The binder covers a mostly helical patch on a glutaredoxin domain-containing protein from Populus. Two stretches of the target chain form this surface, mixing nonpolar methionine, leucine and valine side chains with serines, histidines and a few charges.

Target sequence: MDVVNAMIQEKPVVIFTKSSCCMSHSIESLIRGFGANPTIYQLDQLPNGHQIERALVQLGFRQSVPVVFVGQKLVGNERQVMSLHVKNQLVPLLIQAAENDKSNRSEPLNATSYPDRITLFANY

Starting minibinder, 88 residues long: SNPLVEAVRQLARIYKEKEAYFFAYAVLLLVAEFPASEEALEEIAEIAKEYAKKHGKYKEDLRKHYESDEEYRKNPRVKRLFELIMSN

Structure prediction before any mutation:
């Protein structure tokens, strides 16, 4: 619980995966295609990967990767991400997560950054 | 205007040549998950056919996915979509 919470803080999109998981690549490509920049944790490449897996199982993920968080909220695997996409809810969540991340920074947001992001998301 | 059709159209723009496998998987998953009229299935098939013209492995990957999962073959919408895409 604490390790997963620490890993998702201040990161708009987090994907827990394994290097062999082809569906994680699919979800990463989708999210990047909307202009978001996911943080990828490949559990089989981390020294504490088993600890993280056990924490994810306690959250209800029974050894299923990818595990996707948007705005520090658990979305689920590829099925839940695609469901949000069809419902036109994925892109708004990505935008909200990006805005919340910028509001937590000491660096002020400027108009150039906002229009570029909004335009990119709106193109999908 | 149909959300499922638009979602598939957006996926077709996102997934490039090397990712045809992922588009094949996503299309079958979405049609299995969400109800669709015959008109919606026809629109999705047209998107998939246009994608197939640009991405030569797509139909092969789609067939592999469709044949690998009995639940797709039992789903009338997925079966109908597969037939529409693979027809000439």
């Amino acid at each position: 619980m604490d390790v997963v919470n620490a890993m998702i803080q201040e990161k708009p999109v987090v994907i827990f995966t394994k290097s062999s998981c082809c569906m994680s690549h699919s979800i990463e490509s989708l999210i990047r295609g909307f202009g978001a920049n996911p943080t990828i944790y490949q559990l089989d490449q981390l020294p504490n990967g088993h600890q993280i897996e056990r924490a994810l199982v306690q959250l209800g993920f029974r050894q299923s990767v990818p595990v996707v968080f948007v705005g520090q909220k658990l979305v689920g695997n590829e099925r839940q991400v695609m469901s949000l996409h069809v419902k036109n809810q994925l892109v708004p969540l990505l935008i909200q997560a990006a805005e919340n991340d910028k509001s937590n920074r000491s660096e002020p947001l400027n108009a150039t950054s906002y229009p570029d992001r909004i335009t990119l998301f709106a193109n999908y | 205007s149909n959300p499922l059709v638009e979602a598939v159209r957006q996926l077709a723009r996102i997934y490039k040549e090397k990712e045809a496998y992922f588009f094949a998987y996503a299309v079958l998953l979405l049609v299995a998950e969400f109800p669709a009229s015959e008109e919606a299935l026809e629109e999705i098939a047209e998107i998939a056919k246009e994608y197939a013209k640009k991405h030569g492995k797509y139909k092969e990957d789609l067939r592999k996915h469709y044949e690998s999962d009995e639940e797709y073959r039992k789903n009338p919408r997925v079966k109908r979509l597969f037939e529409l895409i693979m027809s000439n």

All structures here, and all verdicts on whether an edit helps or hurts binding, are computed rather than measured.

At the start, the binder's first helix lies against target residues including His85 and Val86, while its second reaches from the target's Cys22 and Met23 across to Arg79 and Met82. Each step edits the best binder so far, which we call the template.

What is the binding outcome of changing tyrosine 15 to serine?

Prediction: A reduction. The binder's Tyr15 sits in the loop after the first helix, where it hydrogen bonds to target Ser26 and rests against Ser26 and Ser29. Serine keeps no lasting contact, probably because it is too short to reach. The template keeps tyrosine.

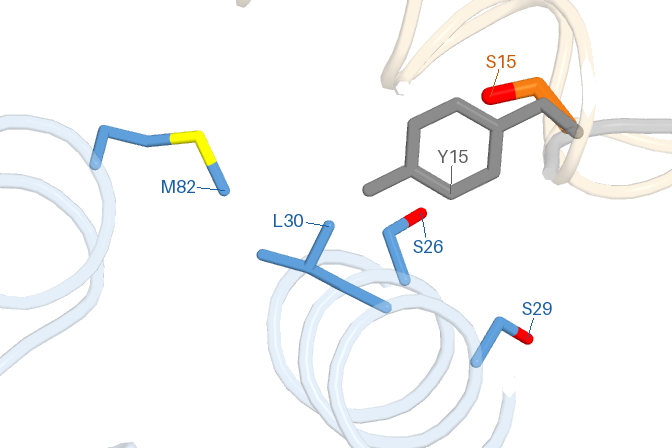
Tyrosine 15 to serine, with the old side chain gray, the new one orange, and target Ser26, Ser29, Leu30 and Met82 blue. Here and below, any dashes link polar atoms that lie close in one sampled model; the description keeps to bonds found in a majority of the models.

Is it true that changing leucine 11 to isoleucine, phenylalanine 22 to tyrosine and leucine 29 to lysine would leave binding unaffected?

Prediction: No, binding would drop. In the binder's first helix, Ile11 keeps target His85 but loses Met82. In its second, Tyr22 gains a hydrogen bond to the backbone of target Cys22, while Lys29 replaces packing against target Arg79 and Met82 with a positive charge near that arginine. Repulsion and lost packing are plausible causes, but we cannot blame any single edit. None is kept.

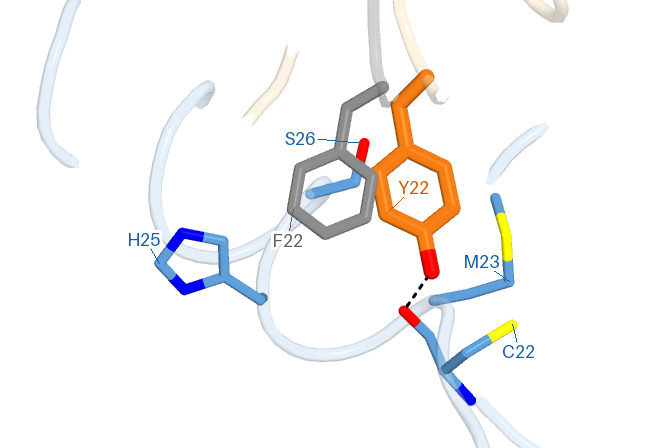
Phenylalanine 22 to tyrosine, beside target Cys22, Met23, His25 and Ser26.

True or false: after changing alanine 26 to leucine, the binder no longer binds as well as the template.

Prediction: False; it binds better. Ala26, in the binder's second helix, only grazes target Met82, whereas leucine settles against it. The larger nonpolar side chain seems to fill spare room, and the design improves although some hydrogen bonds elsewhere disappear. Leu26 joins the template.

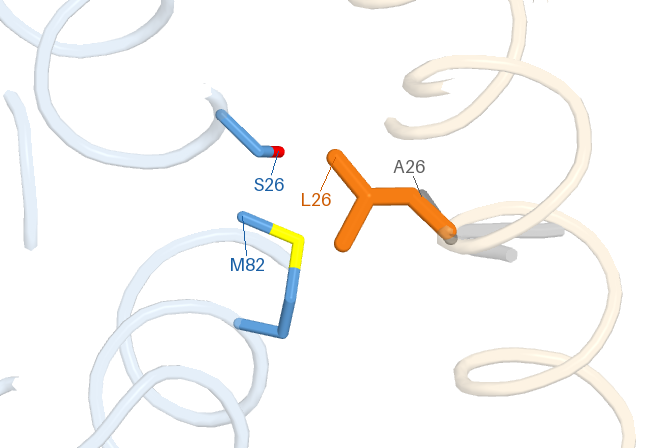
Alanine 26 to leucine, with target Ser26 and Met82.

Suppose we change tyrosine 15 to serine in this new template. What would happen to binding?

Prediction: It would probably weaken. The tyrosine's hydrogen bond to the backbone of target Ser26 goes, as does its packing against target Ser29 and Leu30, and the binder shifts on the surface. The added leucine apparently cannot make up for the missing ring, so tyrosine stays.

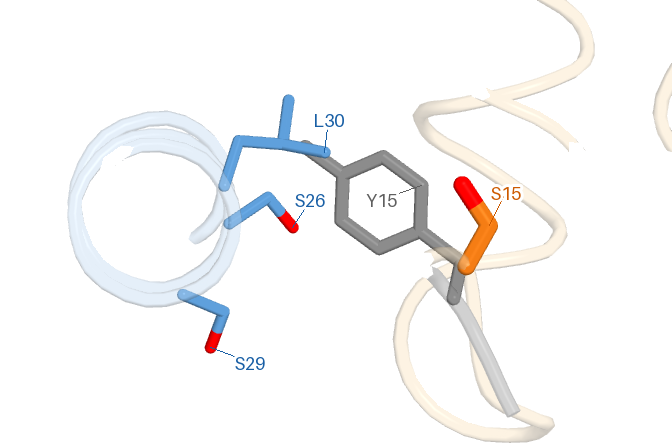
Tyrosine 15 to serine, near target Ser26, Ser29 and Leu30.

What does changing leucine 30 to tryptophan do to binding?

Prediction: A large reduction. The binder's Leu30, in the second helix, lies against target Met82. With tryptophan there, the binder cannot be placed reliably on the target, so we have no new contacts to read. The bulky rings may simply not fit. We keep leucine.

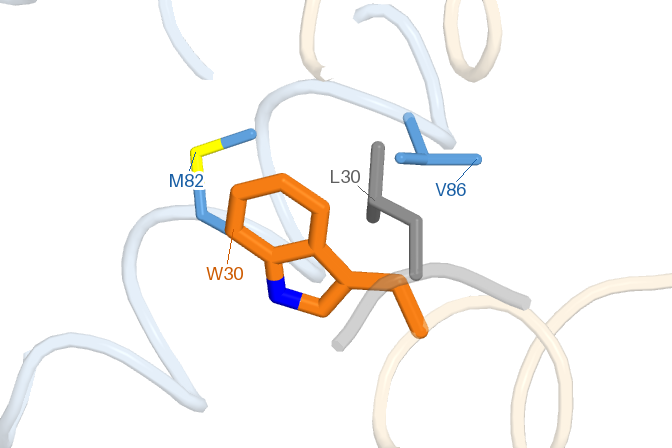
Leucine 30 to tryptophan, with target Met82 and Val86.

Is it true that changing phenylalanine 34 to leucine would leave binding as it is?

Prediction: No, binding would fall sharply. The binder's Phe34, in the loop after the second helix, covers target Ser83 and Val86. The leucine variant has no convincing bound arrangement. Since leucine is also nonpolar, the reach or flat shape of the ring probably matters. Phenylalanine remains.

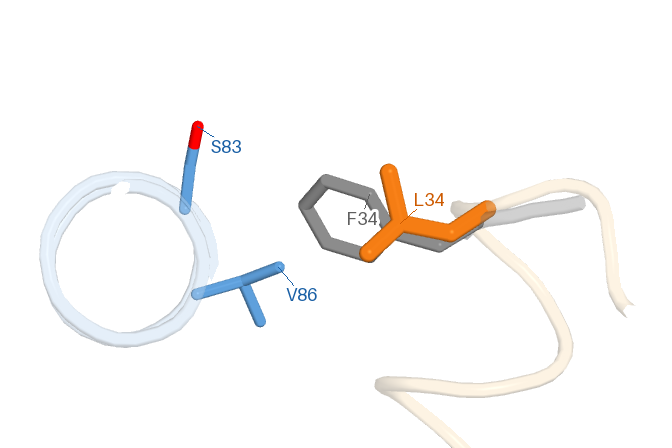
Phenylalanine 34 to leucine, laid onto the template's pose beside target Ser83 and Val86.

True or false: changing tyrosine 25 to asparagine leaves the binder weaker than the template.

Prediction: False; binding improves. In the binder's second helix, Asn25 preserves the tyrosine's contact with target Met23 and adds a hydrogen bond to target Ser26. A compact amide seems well suited to that hydroxyl. Nearby, binder Leu29 trades target Arg79 and Met82 for Met23. We carry Asn25 forward.

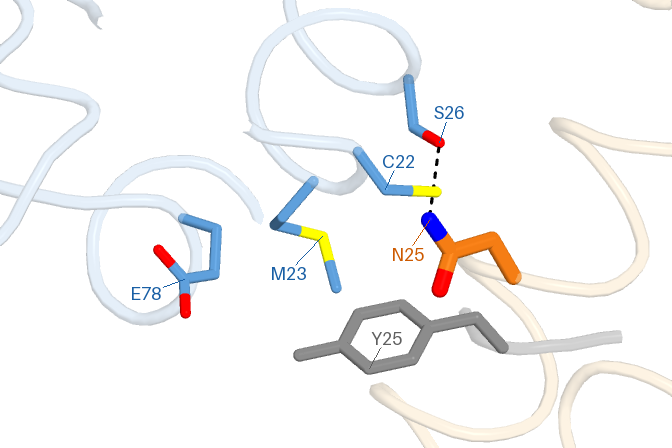
Tyrosine 25 to asparagine, among target Cys22, Met23, Ser26 and Glu78.

Suppose we change lysine 54 to arginine. How would binding respond?

Prediction: Probably with little change at all. Position 54 is in the binder's third helix, and neither side chain holds a contact with the target. Exchanging one positive residue for another there presumably disturbs little. The template is unchanged.

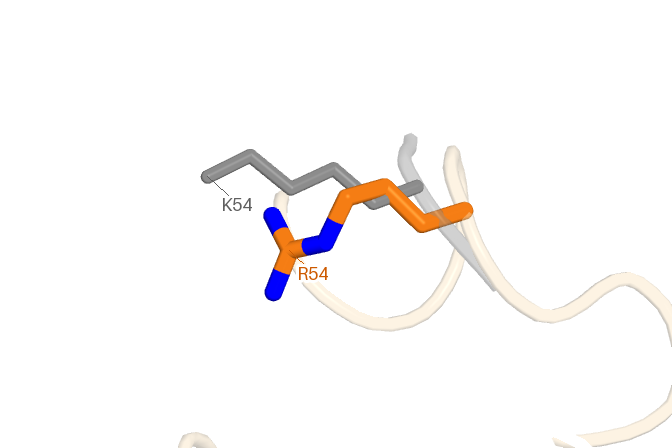
Lysine 54 to arginine, with no target residue close enough to draw.

What is the binding outcome of changing tyrosine 72 to phenylalanine?

Prediction: A reduction. Neither residue, in the binder's fifth helix, touches the target consistently, so the contacts do not explain this result. The hydroxyl might support the binder's own fold, but that is a guess. We retain tyrosine.

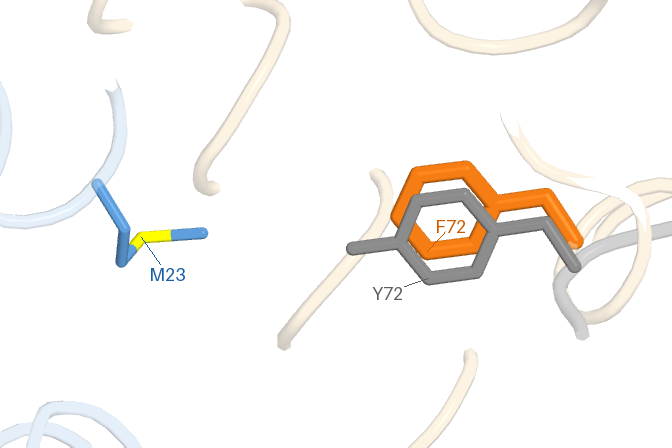
Tyrosine 72 to phenylalanine, with target Met23.

Is it true that changing glutamate 19 to methionine would leave binding unaffected?

Prediction: Yes, essentially unaffected. The binder's loop residue Glu19 hydrogen bonds to target Ser29, which methionine merely brushes. Either that bond contributes little, or the renewed contact between binder Leu29 and target Met82 offsets its loss. The edit is not adopted.

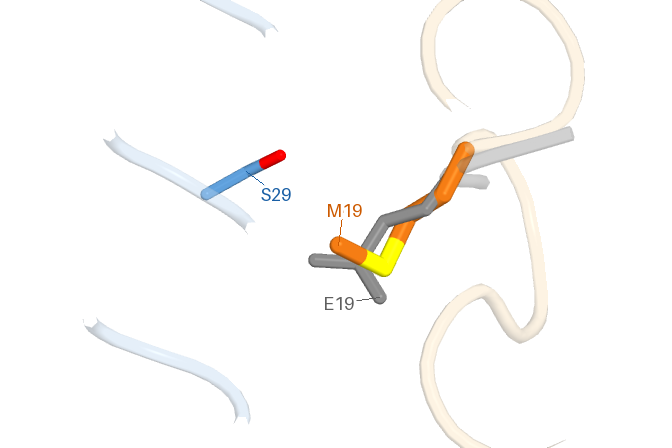
Glutamate 19 to methionine, next to target Ser29.

True or false: after changing glutamine 10 to arginine, isoleucine 14 to leucine and phenylalanine 22 to histidine, the binder no longer matches the template in binding strength and falls behind it.

Prediction: False; it binds better. In the binder's first helix, Arg10 stays against target His85 and adds hydrogen bonds to that residue's backbone and to target Asn88. Binder Leu14 touches target Leu30 in place of target Phe34. In the binder's second helix, His22 keeps the phenylalanine's contacts with target His25, Ser26 and Ser29 and adds a hydrogen bond to Ser26.

Adding polar bonds while preserving packing may explain the gain, though this step cannot tell us which edit is responsible. All three enter the template.

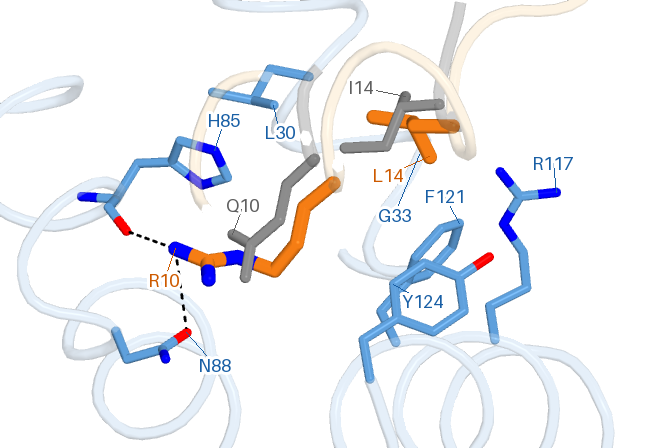
Isoleucine 14 to leucine and glutamine 10 to arginine, with target residues including Leu30, Gly33, His85, Asn88 and Phe121.

Suppose we change proline 3 to isoleucine. What would happen to binding?

Prediction: Probably very little. Pro3, at the start of the binder's first helix, skims target Val86, and isoleucine makes fuller contact. Meanwhile the salt bridge from binder Glu33 to target Arg79 is lost, perhaps cancelling any benefit. Proline stays.

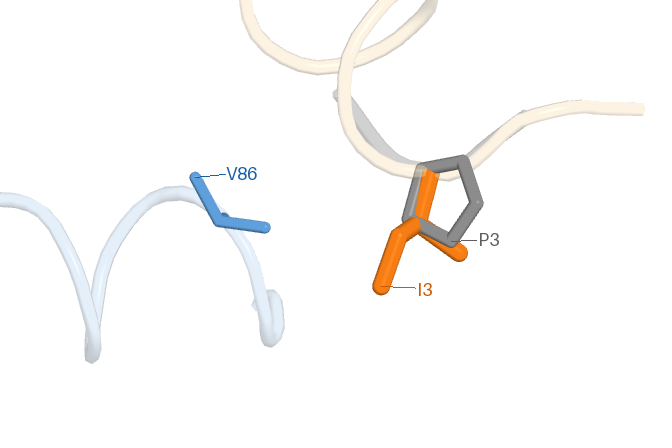
Proline 3 to isoleucine, beside target Val86.

What does changing leucine 11 to glutamate do to binding?

Prediction: A large reduction. Leu11, in the binder's first helix, leans on target His85, and with glutamate no dependable model of the complex emerges. The neighborhood includes the target's nonpolar Leu30, Phe34 and Met82, so burying a charge there is probably costly. We keep leucine.

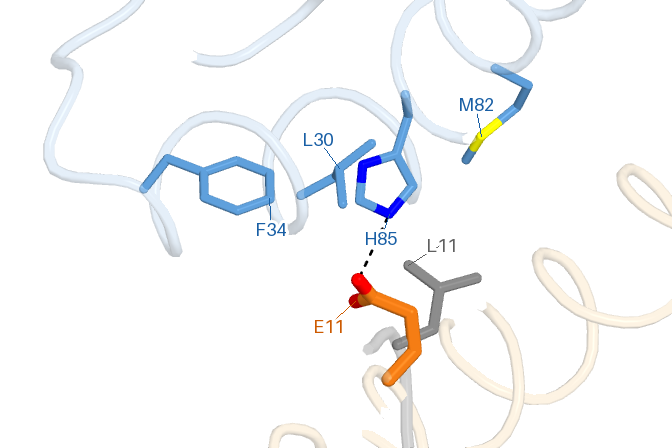
Leucine 11 to glutamate, with target Leu30, Phe34, Met82 and His85.

Is it true that changing tyrosine 15 to phenylalanine would make no difference to binding?

Prediction: No, binding would rise. In this template, the binder's Tyr15 hydrogen bonds to the backbone of target Leu30. Phenylalanine gives up that bond and nestles against target Ser29 and Leu30, while binder Leu11 regains target Met82. Taken with the serine steps, this suggests that the ring is the useful part and the hydroxyl is dispensable. Phe15 joins the template.

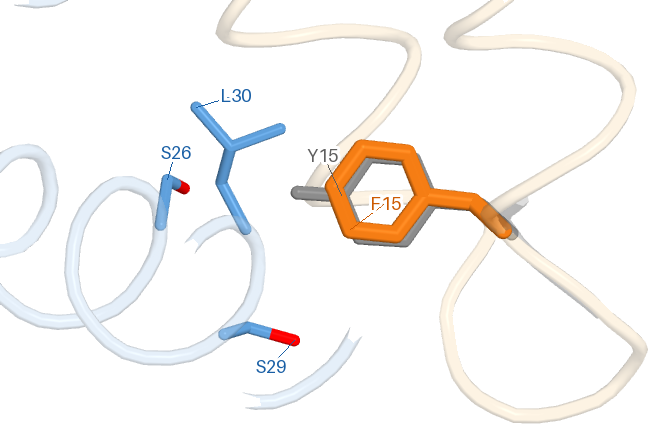
Tyrosine 15 to phenylalanine, near target Ser26, Ser29 and Leu30.

True or false: after changing proline 3 to serine, the binder no longer binds as well as the template.

Prediction: False; it binds about as well. Serine, like proline, makes only glancing contact with target Val86. With isoleucine also neutral, this position at the edge of the interface seems tolerant. The template stands.

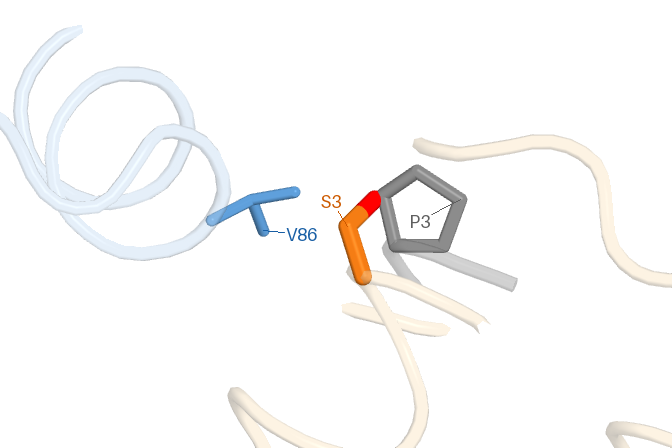
Proline 3 to serine, beside target Val86.

Suppose we change arginine 10 to lysine. What would become of binding?

Prediction: It would probably change little. The binder's Arg10 touches target His85 and Asn88 and hydrogen bonds to the His85 backbone. Lysine loses that bond, but forms one with Asn88 and lies against target His85 and Tyr124. Either long, positive side chain appears to serve, and the template keeps arginine.

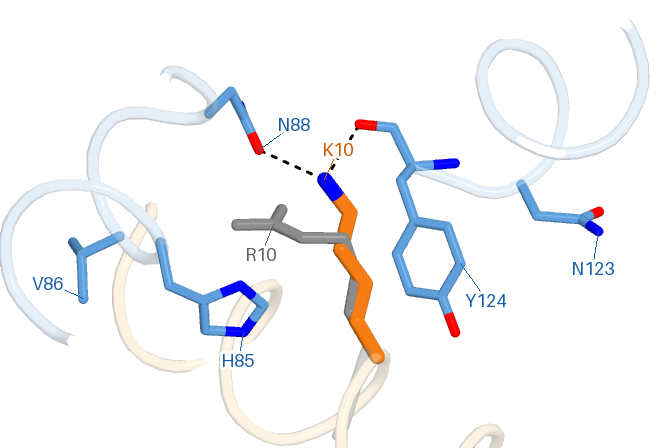
Arginine 10 to lysine, with target His85, Val86, Asn88, Asn123 and Tyr124.

The best design overall therefore carries six edits: glutamine 10 to arginine, isoleucine 14 to leucine, tyrosine 15 to phenylalanine, phenylalanine 22 to histidine, tyrosine 25 to asparagine and alanine 26 to leucine. It is predicted to bind far better than the starting design, and its interface is modelled with confidence.

Final sequence: SNPLVEAVRRLARLFKEKEAYHFANLVLLLVAEFPASEEALEEIAEIAKEYAKKHGKYKEDLRKHYESDEEYRKNPRVKRLFELIMSN

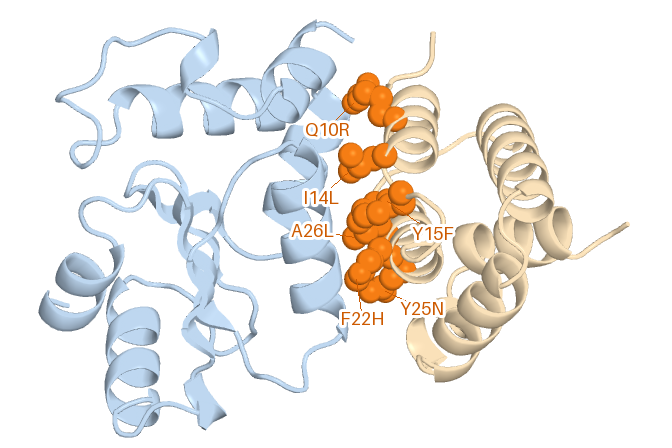
The final complex, with the target pale blue, the binder pale orange, and side chains that differ from the start as orange spheres.

So what does this target want from a binder? The predictions favor a nonpolar cluster around target Met82, built from binder leucines at 11, 26, 29 and 30 and a phenylalanine at 34 that also covers target Ser83 and Val86. They favor an aromatic ring at binder position 15, preferably phenylalanine, which joins binder Leu14 against target Leu30.

Around that cluster they favor polar partners. Binder Asn25 hydrogen bonds to target Ser26, as does binder His22, although the histidine is tested only alongside other edits. Arginine or lysine at binder position 10 reaches target His85 and Asn88, and binder Glu33, never edited, pairs with target Arg79.

The predictions argue against serine at binder position 15, a negative charge at 11, tryptophan at 30, leucine at 34 and, for unclear reasons, phenylalanine at 72. Lysine at 29, close to target Arg79, is suspect but not tested alone. The edits tried at binder positions 3, 19 and 54 leave predicted binding about where it is.